The target is the twin-arginine translocation signal domain-containing protein from Pacificispira spongiicola.

Target sequence: MNTVTKTSTRRSILKGSAAALAGAALVSTTAKAATSDPHPVWLAELTAMRAEGKKQIEPIYRDLEKRFAGHRGTEDHIRACVAAVSPAAADFSNRHGARAAELERLILSTPAKTVAGIKAQVGMACDRSNNSSALYPSYDYWDVLRAVEASLAEMA

Starting minibinder: MAKVISKEEIKEKFRERLKKSGDPEKTAKRSVIEIPAEYPVDEEDFLEAIKELSKEDPVIFEIFGL

In silico complex, binder last:
Amino acid sequence: MNTVTKTSTRRSILKGSAAALAGAALVSTTAKAATSDPHPVWLAELTAMRAEGKKQIEPIYRDLEKRFAGHRGTEDHIRACVAAVSPAAADFSNRHGARAAELERLILSTPAKTVAGIKAQVGMACDRSNNSSALYPSYDYWDVLRAVEASLAEMA
Amino acid sequence: MAKVISKEEIKEKFRERLKKSGDPEKTAKRSVIEIPAEYPVDEEDFLEAIKELSKEDPVIFEIFGL
């Protein structure tokens, strides 16, 4: 029987097999105090920053929708979109882009010690698709795979 | 975000979004706003990228009338 893996014990009872316990629950309070990761906190800051970028661009989207109601896609519409959105996105990125990239580097370059840390590394990548936050990810998916591999090695 | 992405990069960003799309026309229309919100672009390069995509894949990009 293995406690958390608790670090190990509950699984051992699987009779020489290493894999088994269930959410019994296990004493999670003590494990959290002893072995927490910073990754979820870093991801929360990054997520809030991306949400703020979307909120700042949202009025521009609404204004363009009103001005071009039913006429989306024309050359005038396309020019108006770029002219309105790119400067706002560049302004937001100039204010926040360095911090966002630093958070991404911290999440990926710091090996996680807990499942929650690995979930933050993976969750950042799963949520990076296509959003209008003006904060382009500074990493690719290979960077995430390498970070998870390093985290798993540390937990072994 | 220091660099303005090139016309060819703009085209590739459209193609990437469309590969994942279950509604290509809606995705193409949204990309007109979303790409410049995510990447700095030059206005003339952006328009030219769409014109070139319209020649390459007119079924999807005919919605722009270019």

Every structure and binding effect described here is inferred by computation, not observed.

## Positions 33 and 44

Is the binder's I33A+E44P variant predicted to bind less well than the starting design? No, about as well, so the start remains the running best.

A33 keeps the target's V85 and gains a backbone hydrogen bond to S86, but no longer reaches Y61 or C81. P44 gives up a salt bridge with target R79. The binder shifts, and its R30 finds target E58 and Y61, which may offset the losses.

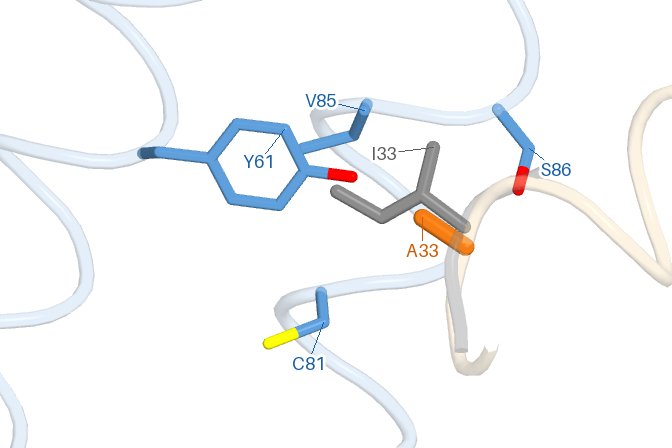
I33A near target Y61, C81, V85 and S86, with the old binder laid onto the new pose (old side chain gray, new orange, target blue). Dashes in these pictures mark polar contacts in a single prediction; the description keeps to bonds found in a majority of the models.

## Positions 44, 47 and 63

Is E44V+L47E+I63V a poorer binder in the prediction? Yes, far poorer, with no reliable placement on the target.

The binder's L47 lies against target E75 and I78, so glutamate would put a charge beside a like charge and a hydrophobic side chain. V44 also cannot bridge to target R79, while I63 only grazes target R72. The three effects cannot be separated.

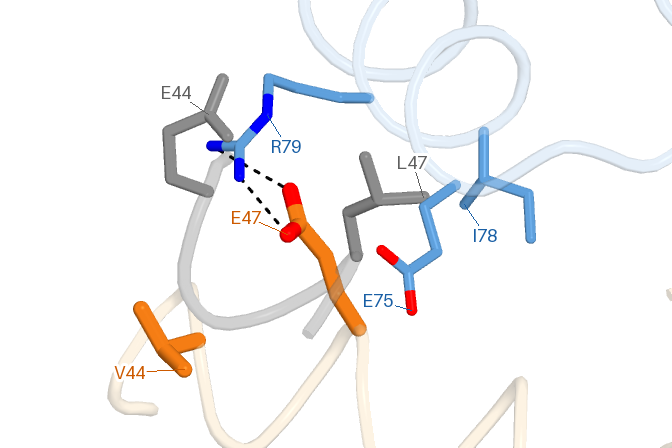
L47E and E44V with target E75, I78 and R79.

## Positions 38 and 64

What is the expected effect of E38F+F64Q? Much diminished binding, with an uncertain pose.

The binder's E38 skims the target loop from N130 to P137, and F64 rests on target G73. A ring may crowd that loop, and glutamine may cover the glycine poorly.

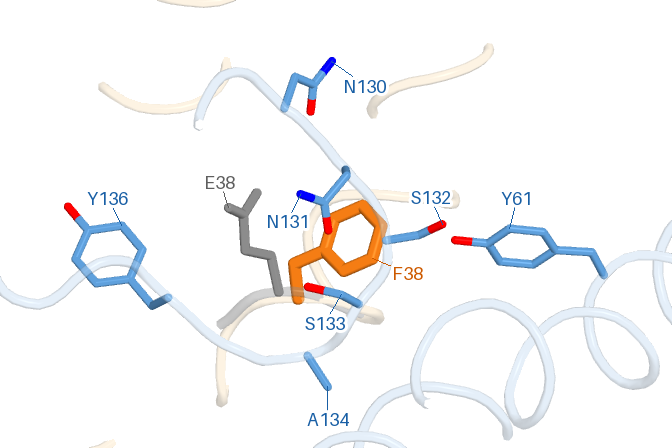
E38F overlaid on the earlier pose, near target N130 to A134 and Y136.

## Positions 17 and 44

Is R17E+E44F predicted to bind more tightly than the running best? No, far more weakly, and its position is unresolved.

The binder's R17 has no steady target contact, so contacts do not explain its part. F44 forfeits the salt bridge with target R79, but so does P44 in a variant that holds level, so that alone is an unlikely explanation.

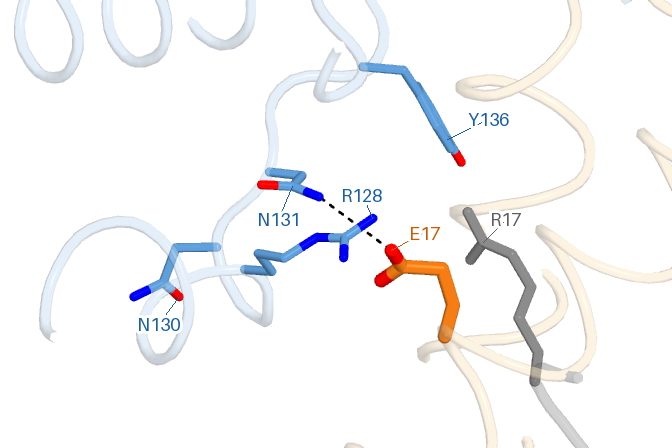
R17E near target R128, N130, N131 and Y136.

## Positions 36 and 43

Might P36I+E43K make this a weaker binder? Yes, far weaker by prediction, without a dependable pose.

The binder's E43 pairs with target R79, and lysine would turn that attraction into repulsion. P36 sits against target V82 and V85, where a branched isoleucine may fit badly.

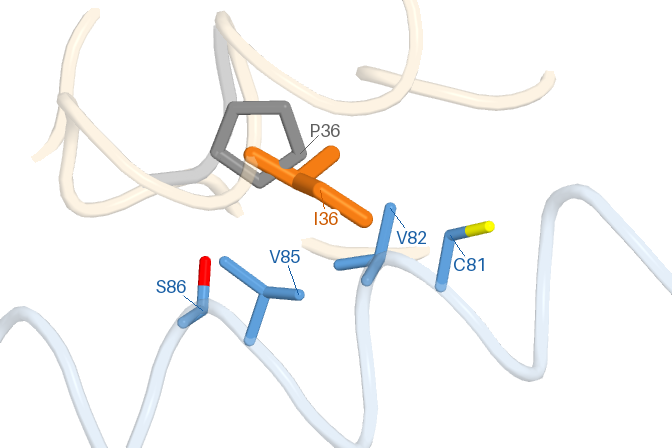
P36I overlaid on the earlier pose, beside target C81, V82, V85 and S86.

## Positions 38 and 43

Does E38S+E43Q bind less well in the model? Yes, plainly less well, and its placement is doubtful.

Glutamine keeps the length of the binder's E43 but lacks the charge to pair with target R79. That seems the likelier cost, since E38 only brushes the target's N130 loop.

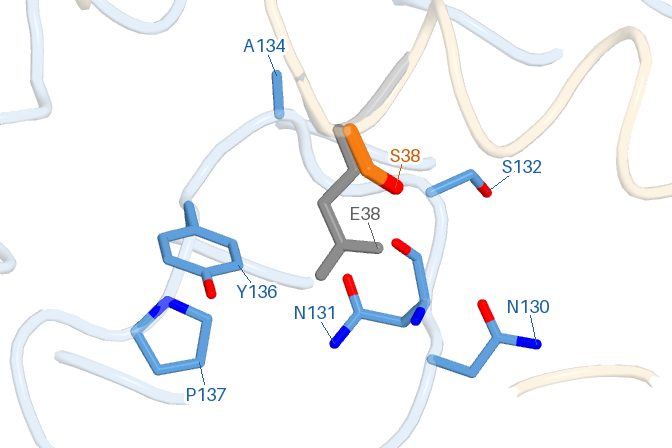
E38S overlaid on the earlier pose, near target N130, N131, S132 and Y136.

## Positions 39 and 66

Is Y39D+L66I expected to be a poorer binder? Yes, much poorer, with no trustworthy pose.

Aspartate replaces a binder ring that lies against target Y136 with a small charged group, probably a bad exchange. The binder's L66 has only marginal contact with target E75 and I78.

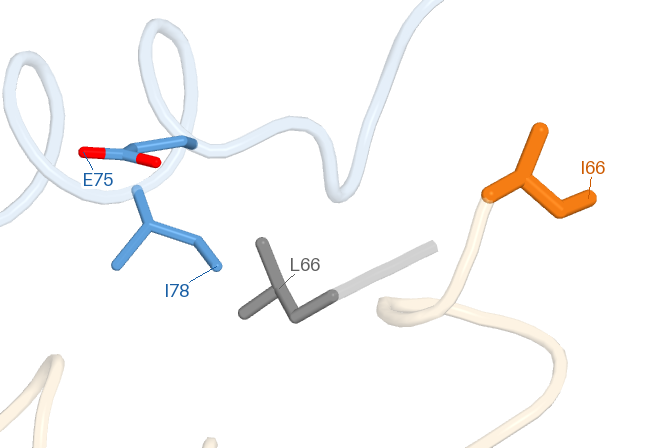
L66I overlaid on the earlier pose, near target E75 and I78.

## Position 43

What should we expect from E43F alone? A large predicted loss, and no settled placement.

The binder's E43 lies along target R79 and V82 and forms a salt bridge with the arginine. This isolated substitution suggests that hydrophobic bulk cannot stand in for that charge pair.

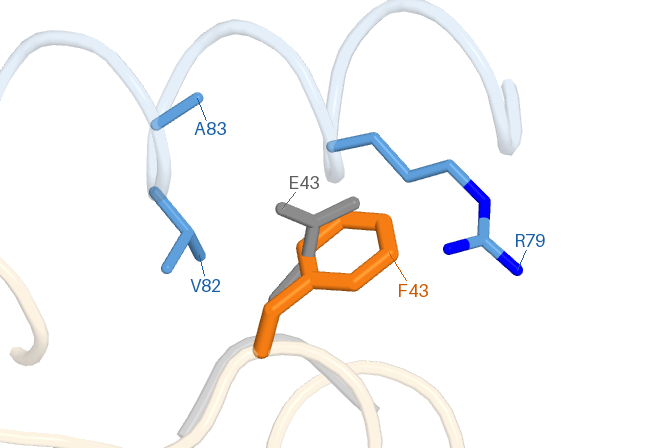
E43F overlaid on the earlier pose, beside target R79, V82 and A83.

## Position 39

Does Y39F bind more tightly in the prediction? Yes, plainly so, and it becomes the running best.

The binder's loop residue meets target Y136 both before and after, so the contacts do not explain the gain. Perhaps the hydroxyl is costly to shield from water while the ring does the useful work.

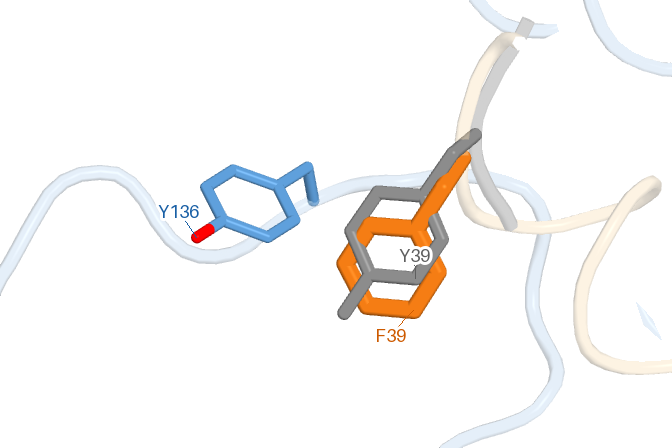
Y39F beside target Y136.

## Positions 29, 64 and 66

Would K29H+F64V+L66P weaken predicted binding? Yes, greatly, leaving the pose in doubt.

In the running best, binder K29, F64 and L66 touch target R72, G73 and T74 respectively. All three substitutions disturb one patch, and valine and proline would probably cover less of it.

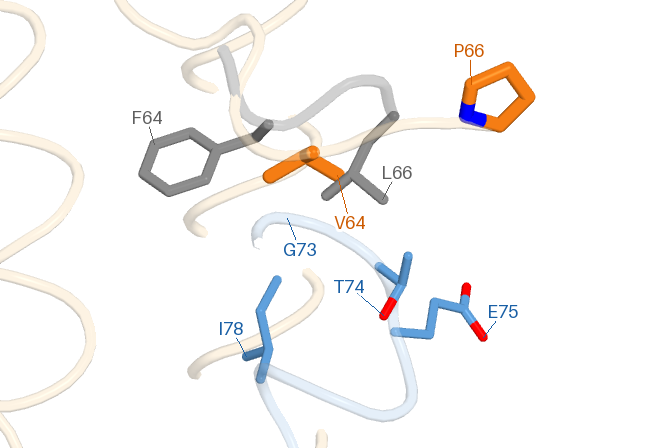
F64V and L66P overlaid on the earlier pose, near target G73, T74, E75 and I78.

## Positions 29 and 33

Is K29L+I33Y predicted to bind less well than the running best? No, far better, and both substitutions are carried forward.

L29 keeps the contact with target R72 without setting one positive charge beside another. Y33 retains target Y61 and C81, leaves V85, and adds a hydrogen bond to E65. Either could drive the gain, which comes even though binder A37 loses touch with target I57.

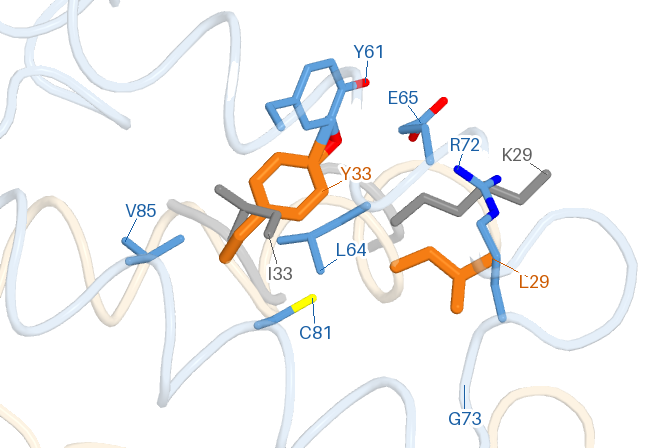
I33Y and K29L with target Y61, E65, R72, C81 and V85.

## Positions 36, 39 and 40

Is P36G+F39V+P40D a poorer binder in the model? Yes, far poorer, with no convincing placement.

Binder P36 covers target V82 and V85, F39 now meets P137, and P40 meets Y136. The substitutions strip nonpolar surface from all three sites, and losing the prolines may also loosen the backbone.

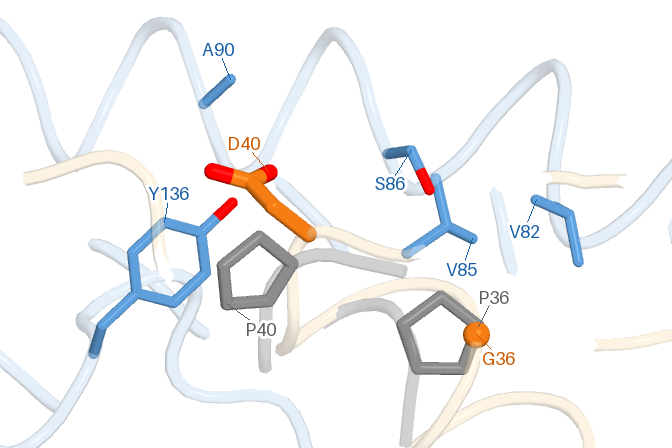
P36G and P40D overlaid on the earlier pose, near target V82, V85 and Y136.

## Positions 32, 33 and 38

What is the expected effect of V32L+Y33F+E38K? Sharply diminished binding, with an unreliable pose.

F33 lacks the hydroxyl that bonds to target E65. L32 changes the shape facing target I78 and C81, and K38 reverses the charge beside target N131. Any of these could be responsible.

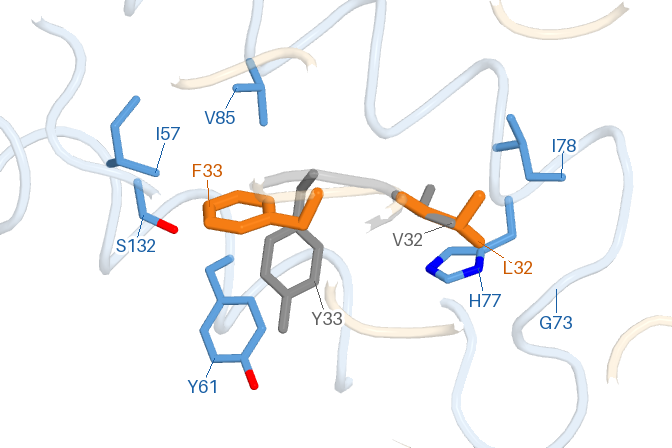
Y33F and V32L overlaid on the earlier pose, near target Y61, H77, I78 and V85.

## Position 38

Is E38F on its own predicted to bind more tightly? No, far more weakly.

Where glutamate touches target N131, the ring spreads over N130, N131, L135 and Y136. Yet the neighboring binder residue A37 loses target S132. The ring may disturb how this helix sits against the loop, so a wider contact need not be a better one.

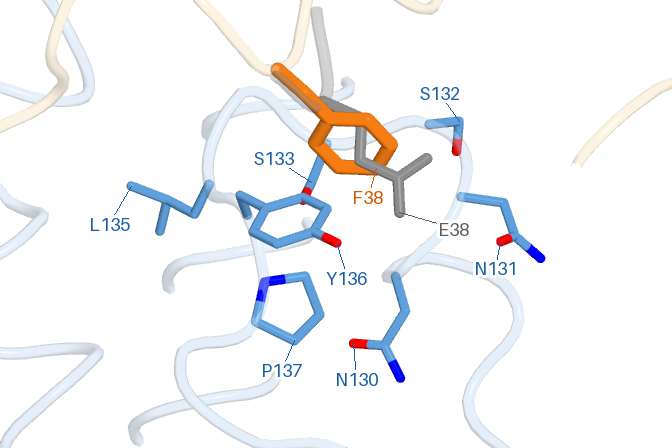
E38F against target N130, N131, L135 and Y136.

## Positions 32, 38 and 58

Might V32I+E38L+P58E make a weaker binder? Not weaker but plainly stronger by prediction, and all three join the running best.

I32 keeps target I78 and C81 and also reaches H77. L38 extends from target N131 to S132 and S133, while binder position 58 has no steady contact either way. Binder R17 now hydrogen-bonds to the target's N131 backbone, E34 touches that same residue, and A37 regains target I57. A snugger fit is plausible, though no one substitution can take the credit.

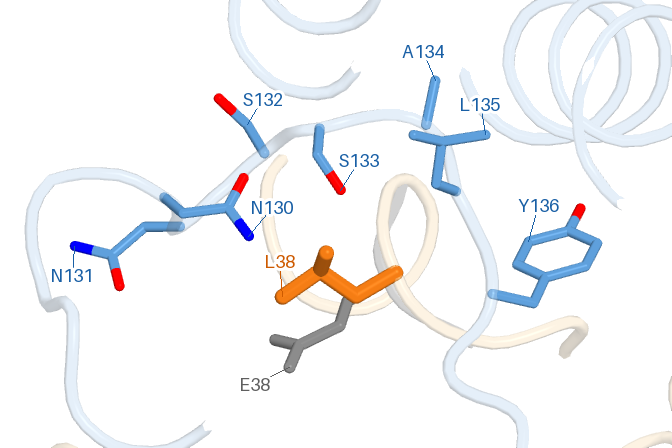
E38L beside target N131, S132 and S133.

## Positions 30, 37 and 39

Does R30Q+A37S+F39L bind less well in the prediction? Yes, much less well, and its placement is unclear.

Binder A37 nestles against target I57 and S132, with a backbone hydrogen bond to A134, and a serine hydroxyl may be unwelcome there. Q30 risks the hydrogen bond to target Y61, and L39 removes the ring against target P137.

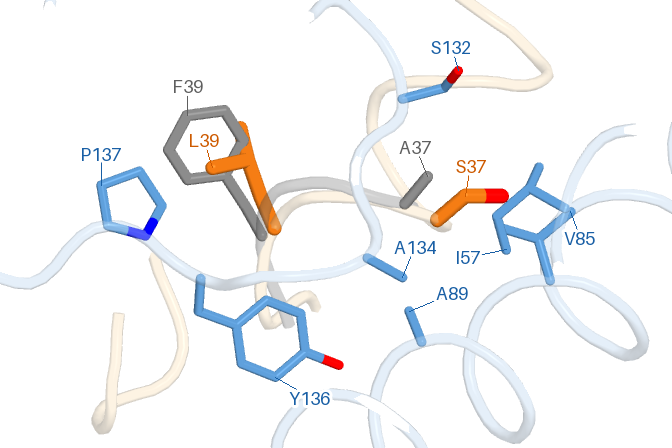
A37S and F39L overlaid on the earlier pose, near target I57, S132, A134 and P137.

## Positions 38, 39 and 43

Is L38F+F39V+E43M expected to be a poorer binder? Yes, far poorer.

F38 trades target S132 and S133 for N130, Y136 and P137, and binder A37 again loses target S132. V39 moves from target P137 to Y136. M43 keeps target R79 and V82 and adds A83, but has no salt bridge. The changes at 38 and 43 echo earlier single substitutions, so both may contribute.

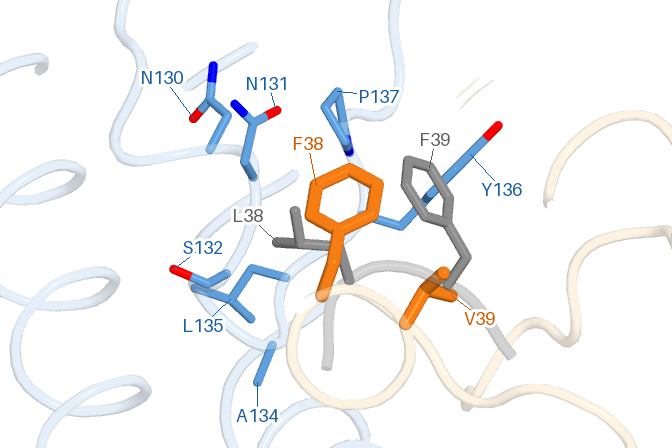
L38F and F39V with target N130, N131, Y136 and P137.

## What this target wants

The best design overall carries K29L+V32I+I33Y+E38L+Y39F+P58E. It is predicted to bind far better than the start, with a confidently modelled interface.

Final sequence: MAKVISKEEIKEKFRERLKKSGDPEKTALRSIYEIPALFPVDEEDFLEAIKELSKEDEVIFEIFGL

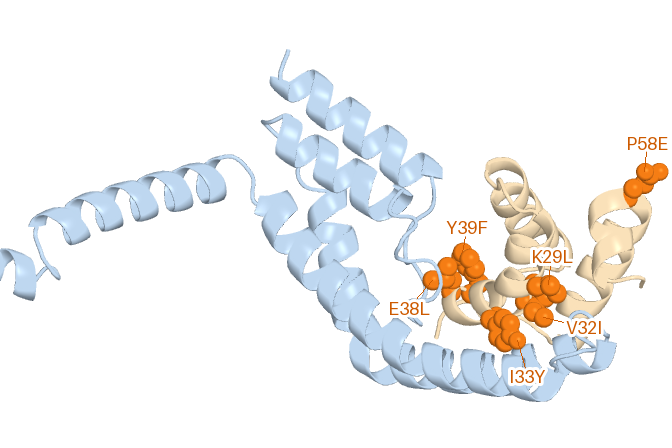
The final complex, with the target pale blue, the binder pale orange and the changed side chains as orange spheres.

The predictions favor nonpolar cover for the target's helical face at I78, C81, V82 and V85, supplied by binder I32, P36, F46, L47 and I50, with F64 reaching target G73 and I78. They favor an uncharged leucine at binder position 29 beside target R72, together with tyrosine at 33 against target Y61 and C81. Target R79 appears to want glutamate at binder position 43, while the second bridge from 44 looks more dispensable.

Along the target's N131 to P137 loop, the favored binder has a small alanine at 37, leucine at 38, phenylalanine at 39 and proline at 40. The clearest things to avoid are phenylalanine at 38 or 43, each predicted to be costly on its own. Other replacements at 43, a charge at 47, and loss of the proline at 36 or the rings at 39 and 64 also look unfavorable, though that evidence comes only from combined substitutions.